Reading a nanobody interface on a Streptomyces luciferase domain

A phenylalanine on a target loop offers its aromatic ring to a cluster of nonpolar nanobody side chains. Nearby lie several histidines and another loop containing proline and glycine. The target is a luciferase domain-containing protein from Streptomyces, possibly just one domain of it. All structures and binding effects described here are computed, with none measured.

Target sequence: MTFPALPPREGERPRTGPEVPHLQLSQTSPAEVREGLLRWMDAALPGTDWGGSKVSAPGFAHVHADGSLHLALDPADRAAFLSSGWGEKHPLDDHGFNVVMLYAPRDRTELDVAKQVIAASYTYATGRAPMSDAAAA

Starting nanobody: EVQLVESGGGLVQPGGSLRLSCAASGRTFSIFQMGWFRQAPGQEREFVALIQWLGGATDYSDSAKGRFTISRDNAKNTVYLQMNSLKPEDTGVYFCAALTLRDDARLYWGQGTQVTVSS

Structure prediction before any mutation:
Amino acid sequence: MTFPALPPREGERPRTGPEVPHLQLSQTSPAEVREGLLRWMDAALPGTDWGGSKVSAPGFAHVHADGSLHLALDPADRAAFLSSGWGEKHPLDDHGFNVVMLYAPRDRTELDVAKQVIAASYTYATGRAPMSDAAAA
Amino acid sequence: EVQLVESGGGLVQPGGSLRLSCAASGRTFSIFQMGWFRQAPGQEREFVALIQWLGGATDYSDSAKGRFTISRDNAKNTVYLQMNSLKPEDTGVYFCAALTLRDDARLYWGQGTQVTVSS
Repeated sequence: MTFPALPPREGERPRTGPEVPHLQLSQTSPAEVREGLLRWMDAALPGTDWGGSKVSAPGFAHVHADGSLHLALDPADRAAFLSSGWGEKHPLDDHGFNVVMLYAPRDRTELDVAKQVIAASYTYATGRAPMSDAAAA
Repeated sequence: EVQLVESGGGLVQPGGSLRLSCAASGRTFSIFQMGWFRQAPGQEREFVALIQWLGGATDYSDSAKGRFTISRDNAKNTVYLQMNSLKPEDTGVYFCAALTLRDDARLYWGQGTQVTVSS
């Protein structure tokens, strides 16, 4: 596994739609949390495209307006993630494709959890390590 | 919009080899996770092989492991399936598929290419 054991997600599972587009319908991100996530992805995960500014970069994840994401994980990480309460299968997963939903982070603590999952997805999809804030310290 | 066109299918004897190609057009190829699926008459379409974006991780069905190799050429917008040691049970229509996580995980299919393995 490429990330540590995730802390439990507080509260009930959010409502989600059963179809494509696979939407999270409750417990969505505040705008500032979603904006913070996008800034982090831009800085820490270079060479990727999150829905606009980096044309032709690989798109290993997509961040929705509600703050949830679809992403791919290697099999061991995927199994741990799906049992963690932080997400669920995408409807296309049953067709052999590797895609899950990560539930929208509601605050900065949940944002830190989301970053760990997204970083693991980035490494799986691209073979690259995220840019580390530890090197700047 | 993306279009996927498979080629390279045909009739081959057991133990033979084929190389399938899938040419993609219409959108930037690097945004796609690419895969091969197959369907025998009267059966559901089944997973064969998957390759991640930058030519990274690959995954195979149990029946394909050790015999088939998926690869991609991002400069030519093409994904390949090298099939060796073919068996009659490999007979079917082979479909190229492309998944982008943009647009809420959009999935595209080709029209398929026939592979027939018989003596």

Numbering runs sequentially along each chain rather than following an antibody scheme. Every swap is in the nanobody, whose binding loops are CDR1, CDR2 and CDR3. Each design is built on and compared with the reference, the best design so far, which is initially the starting nanobody.

Problem. What does p.Thr28Ser+p.Ser30Thr, a pair of swaps in CDR1, do?

Solution. Predicted affinity is about the same. Thr28 only grazes target Ser56, and serine makes no steady contact. Position 30 brushes target Ser56 through Gly59 as serine, and just Pro58 and Gly59 as threonine. These peripheral residues seem to contribute little either way.

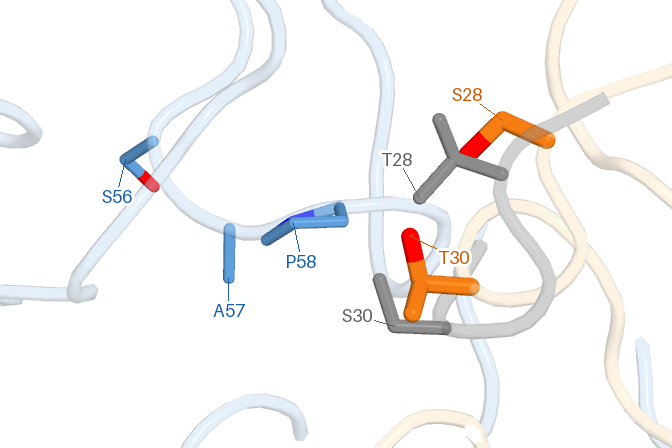
Swaps p.Thr28Ser+p.Ser30Thr by target Ser56, Ala57 and Pro58, with old side chains gray, new ones orange and target residues blue. These views use one predicted model apiece and draw its polar contacts as dashes; a bond that most other predictions lack is treated as absent in the text.

Problem. How does p.Gln33Pro, at the end of CDR1, fare?

Solution. It is predicted to bind worse. Gln33 lightly touches target Ala72, Phe97 and Asn98, while the proline design has no reliable pose. Proline restricts the backbone and lacks an amide hydrogen, so it may distort the loop.

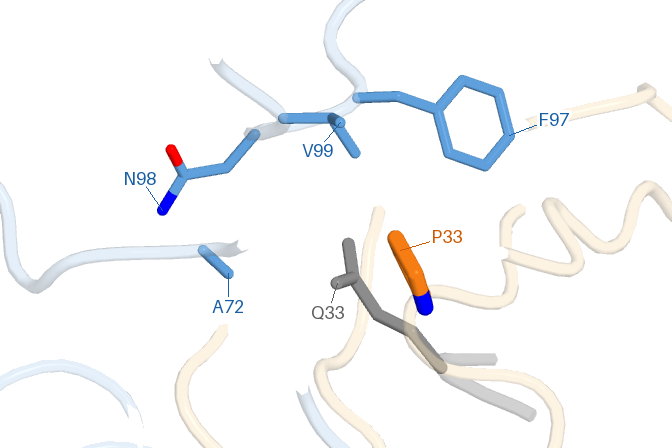
Swap p.Gln33Pro with target Ala72, Phe97, Asn98 and Val99.

Problem. What follows from p.Leu107Phe in CDR3?

Solution. The modelled interaction holds level. Leucine rests against target Leu92 and Phe97, whereas phenylalanine keeps only Phe97. The nanobody framework gains contact with target His95 and Gly96, but nanobody Arg102 loses its salt bridge to target Asp49. The larger ring brings no net benefit.

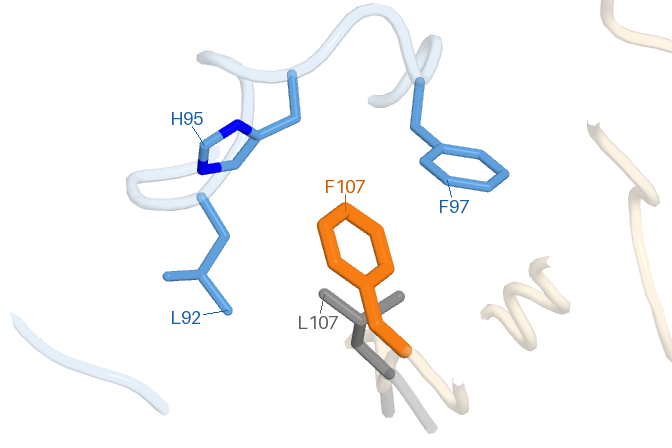
Swap p.Leu107Phe with target Leu92, His95 and Phe97.

Problem. Does p.Thr28Ser matter on its own?

Solution. Predicted affinity hardly moves. Removing the methyl group again ends the faint contact with target Ser56, which appears dispensable.

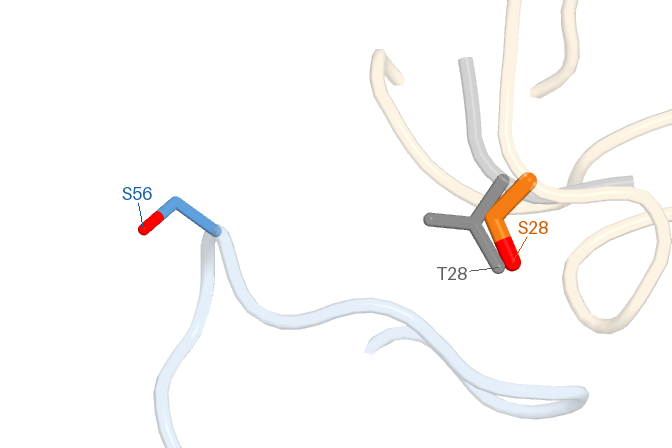
Swap p.Thr28Ser with target Ser56.

Problem. And p.Ser30Thr alone?

Solution. It scores level with the reference in the model. Threonine skims target Pro58 and Gly59 and loses serine's light touch on Ser56 and Ala57, so the added methyl apparently finds nothing to fill.

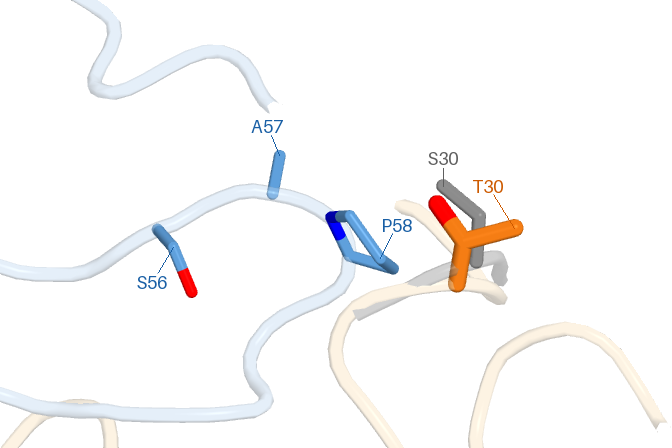
Swap p.Ser30Thr with target Ser56, Ala57 and Pro58.

Problem. What about a long, positive side chain there, p.Ser30Arg?

Solution. Predicted affinity is roughly unchanged. The pose is uncertain, however, so there is no telling what replaces serine's glancing contacts with the target loop.

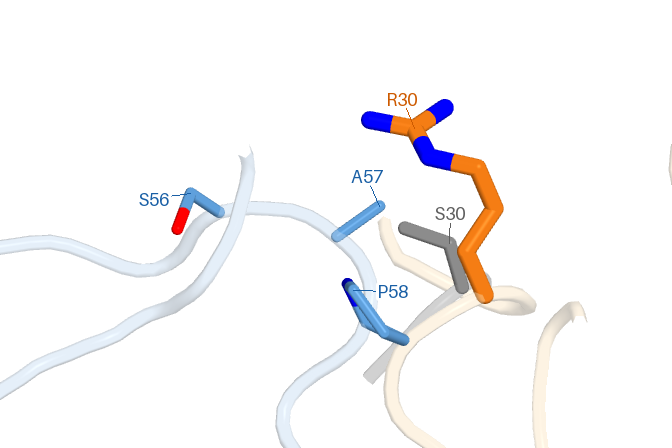
Swap p.Ser30Arg with target Ser56, Ala57 and Pro58.

Problem. How does a ring at that position, p.Ser30His, compare?

Solution. It is predicted to bind about as well as the reference. Histidine gives up serine's light contacts and finds no lasting partner. Such indifference to size and charge suggests that position 30 lies at the rim of the interface.

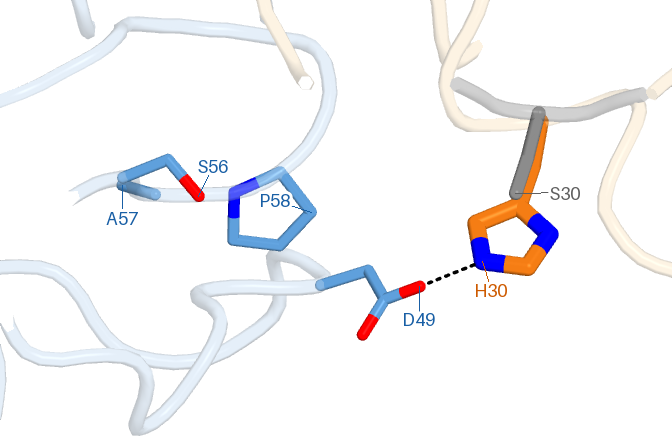
Swap p.Ser30His with target Asp49, Ser56, Ala57 and Pro58.

Problem. What happens when p.Asp104Ser removes a charge from CDR3?

Solution. The modelled interaction stays about as strong. Aspartate hydrogen-bonds to target His64, His70 and the backbone of His22, while serine retains only the packing against Pro21. The lost bonds may be worth little more than bonds to water, or new contacts with target His95, Gly96 and Asn98 may compensate.

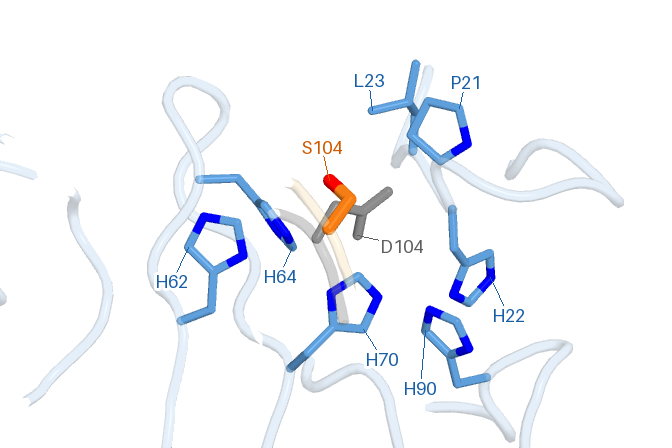
Swap p.Asp104Ser with target Pro21, His22, His64 and His70.

Problem. What is the effect of p.Trp53Gln+p.Asp104Met, spanning CDR2 and CDR3?

Solution. Predicted affinity is similar. Gln53 keeps tryptophan's hydrogen bond to the backbone of target Gly59 but loses its packing on Pro58, Gly59, Phe60 and Ala125. Met104 trades aspartate's hydrogen bonds for packing along target Pro21, Leu23 and His64. A loss at one position could mask a gain at the other.

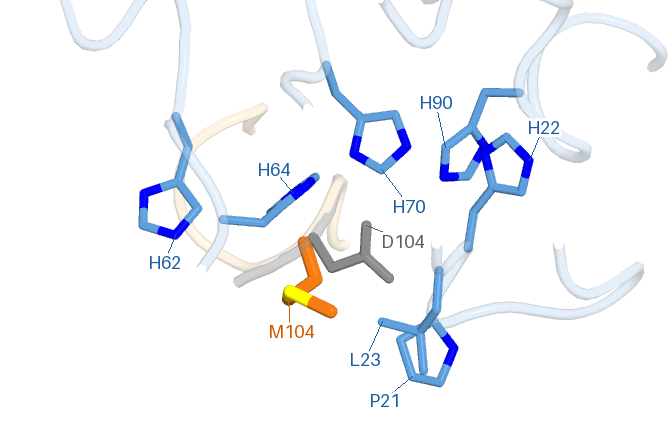
Swap p.Asp104Met with target Pro21, Leu23, His64 and His70.

Problem. How does p.Ala105Val in CDR3 fare?

Solution. Predicted affinity is higher, and this design becomes the reference. Alanine reaches only target His90, whereas valine also lies against His70 and Val99. Its branched, nonpolar side chain probably fills space that alanine leaves empty. Histidine rings are polar, but they can also serve as packing surfaces.

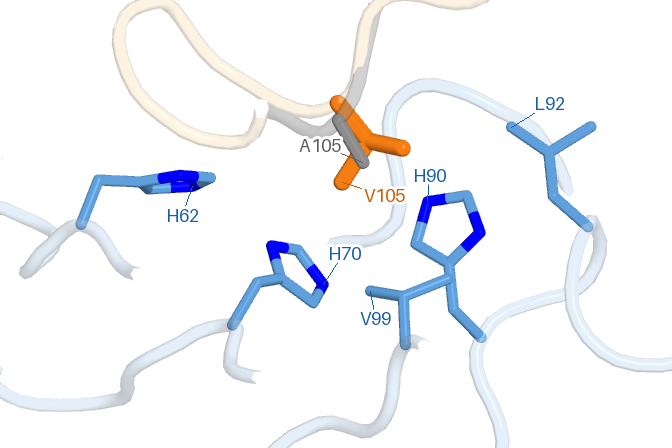
Swap p.Ala105Val with target His70, His90 and Val99.

Problem. With Val105 in place, what does p.Leu99Phe in CDR3 do?

Solution. The modelled interaction gets weaker, so leucine stays. Leu99 sits against target Phe97, and the phenylalanine design cannot be placed with confidence. A rigid ring may fit this spot poorly, though no contacts are available to confirm that.

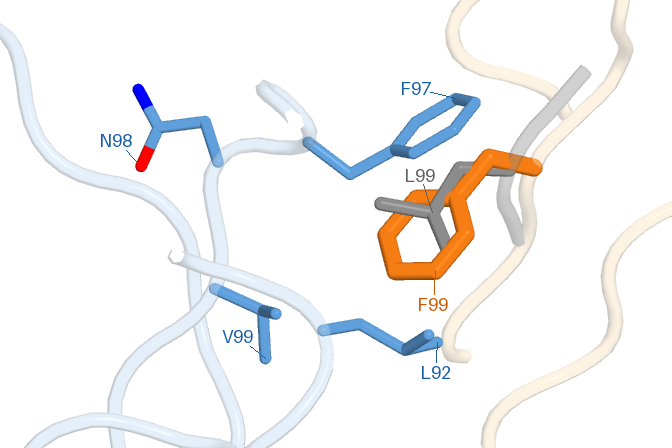
Swap p.Leu99Phe with target Leu92, Phe97, Asn98 and Val99.

Problem. What comes of p.Phe32Asn, a ring exchanged for a small amide in CDR1?

Solution. Predicted affinity is much higher, making this the new reference. Phenylalanine merely grazes target Pro58, and asparagine lightly touches Gly59, Phe60, Ala72 and Ala125, which hardly explains so large a gain. Elsewhere, nanobody Phe29 settles on target Ser56 and nanobody Leu101 forms a backbone hydrogen bond with target His62, while nanobody Trp53 leaves target Ala72 and Ala125. Removing the bulky ring may let the loops seat differently.

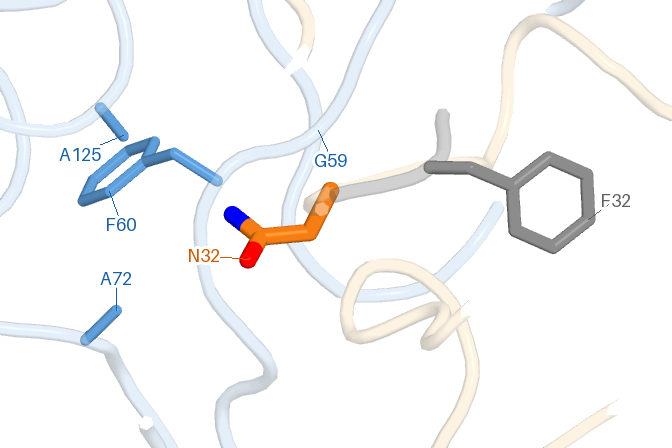
Swap p.Phe32Asn with target Gly59, Phe60, Ala72 and Ala125.

Problem. On that background, how does p.Leu101Phe+p.Leu107Val in CDR3 compare?

Solution. It is predicted to bind better, and both swaps join the reference. Phe101 keeps leucine's contacts with target Phe60, Ala61, Leu71 and Val99, still bonds to His62 through its backbone, and adds His70. The shorter Val107 stays on target Phe97 but lets go of Leu92. Fuller occupation of the largely nonpolar pocket around position 101 is a plausible cause, but neither swap is tested alone.

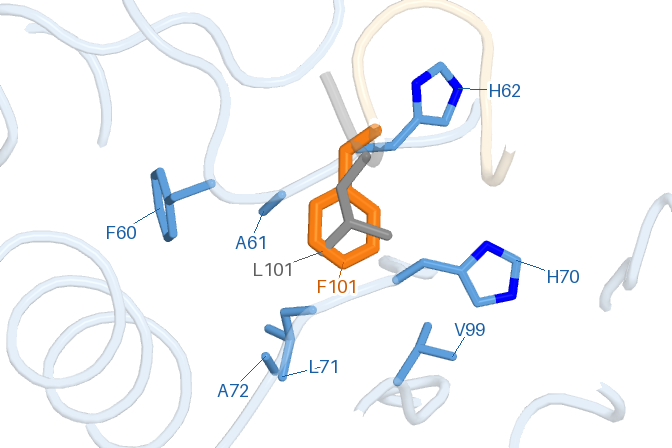
Swap p.Leu101Phe with target Phe60, Ala61, His62, His70, Leu71 and Val99.

Problem. What does p.Gln52Leu in CDR2 do to this reference?

Solution. Predicted affinity is lower. Both side chains lie against target Tyr124 and Ala125, so direct packing does not explain the drop. Glutamine hydrogen-bonds to Tyr124 in some earlier designs, though not in the reference, hinting that the spot suits a polar tip. Nanobody Phe29 and Leu50 also lose contact with target Val55 and Asn98, respectively.

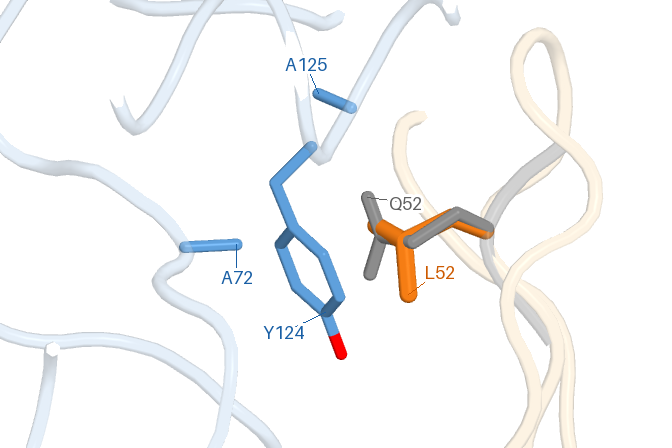
Swap p.Gln52Leu with target Ala72, Tyr124 and Ala125.

Problem. What is the result of p.Val105His in CDR3?

Solution. It scores below the reference in the model. Histidine keeps valine's packing on target His70 and His90 and adds a hydrogen bond to His70. However, nanobody Phe101 comes away from that same ring, and nanobody Arg102 and Asp104 lose their backbone bonds to target His62. Histidine probably crowds a space that alanine underfills and valine fits.

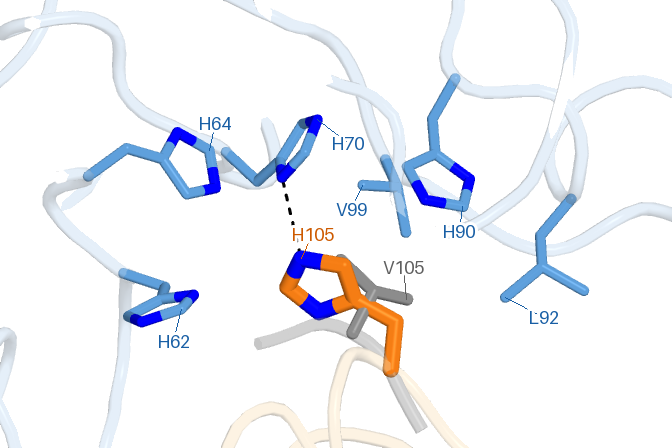
Swap p.Val105His with target His62, His70 and His90.

Problem. How does p.Leu99Asn+p.Phe101Leu, both in CDR3, fare?

Solution. The modelled interaction gets weaker. Asn99 still meets target Phe97, but offers a polar amide where leucine offers hydrocarbon. Leu101 stays in its pocket without reaching target His70, and nanobody Gln33 and Leu50 shift from target Asn98 to Phe97. Either swap, or both, could be responsible.

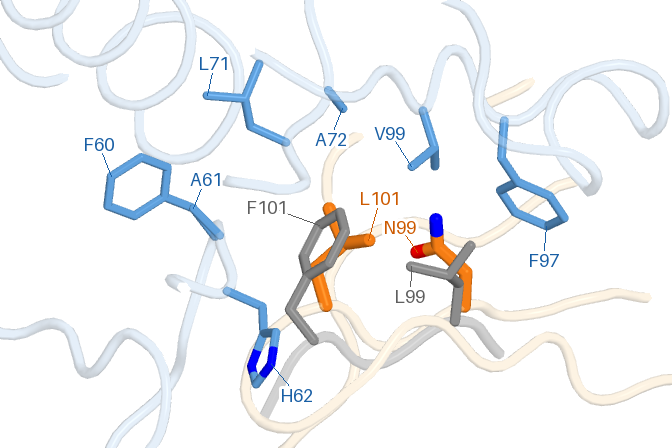
Swaps p.Leu99Asn+p.Phe101Leu with target Phe60, His62, Leu71, Phe97 and Val99.

Problem. What does p.Leu54Ile in CDR2 change?

Solution. Predicted affinity is essentially the same, and the reference stands. Both isomers rest on target Pro58 and Thr126, so this surface seems indifferent to where the side chain branches.

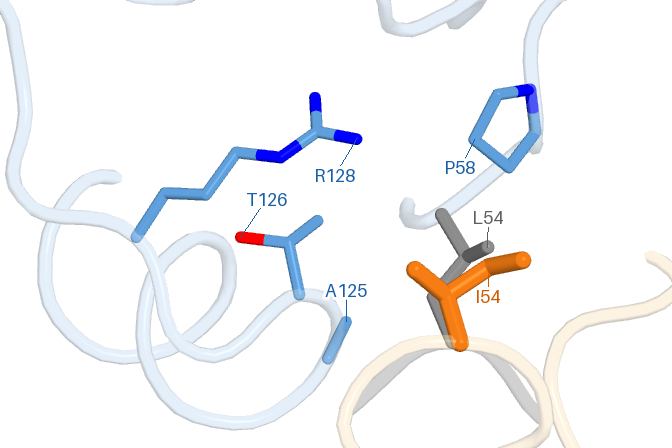
Swap p.Leu54Ile with target Pro58, Ala125, Thr126 and Arg128.

The best design overall carries p.Phe32Asn+p.Leu101Phe+p.Ala105Val+p.Leu107Val. It is predicted to bind far better than the starting nanobody, and its interface is modelled with confidence.

Final nanobody: EVQLVESGGGLVQPGGSLRLSCAASGRTFSINQMGWFRQAPGQEREFVALIQWLGGATDYSDSAKGRFTISRDNAKNTVYLQMNSLKPEDTGVYFCAALTFRDDVRVYWGQGTQVTVSS

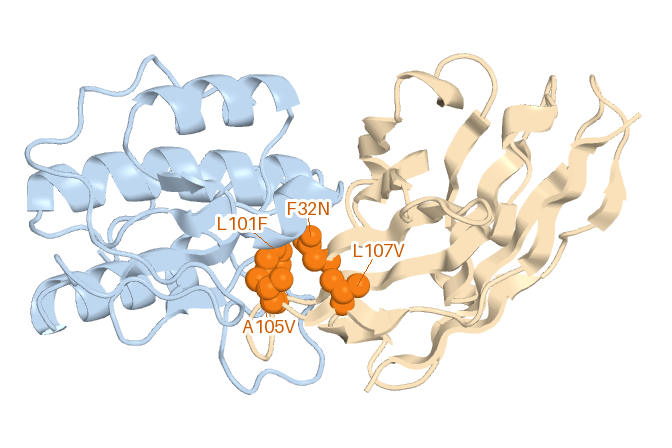
The whole final complex, with the target pale blue, the nanobody pale orange and side chains that differ from the start as orange spheres.

The predictions favor a well-fitted nonpolar core. Target Phe97 is surrounded by nanobody Phe37, Ala97, Leu99, Val107 and Trp109, with leucine the best residue tried at 99. The pocket formed by target Phe60, Ala61, His70, Leu71 and Val99 accepts phenylalanine at nanobody position 101, although its gain is shared with Val107. Target His70 and His90 favor a compact, branched side chain at nanobody position 105.

Around that core, the predictions favor small, polar asparagine over phenylalanine at nanobody position 32, and glutamine at 33 and 52, facing target Asn98 and Tyr124 respectively. The CDR3 backbone bonds to target His62 appear worth preserving. The salt bridge from nanobody Arg102 to target Asp49 and the side-chain bonds of nanobody Asp104 can be lost in early designs without net predicted cost, and positions 28, 30 and 54 tolerate the swaps tried. The predictions disfavor proline at nanobody position 33, leucine at 52, phenylalanine at 99, histidine at 105, and asparagine at 99 combined with leucine at 101.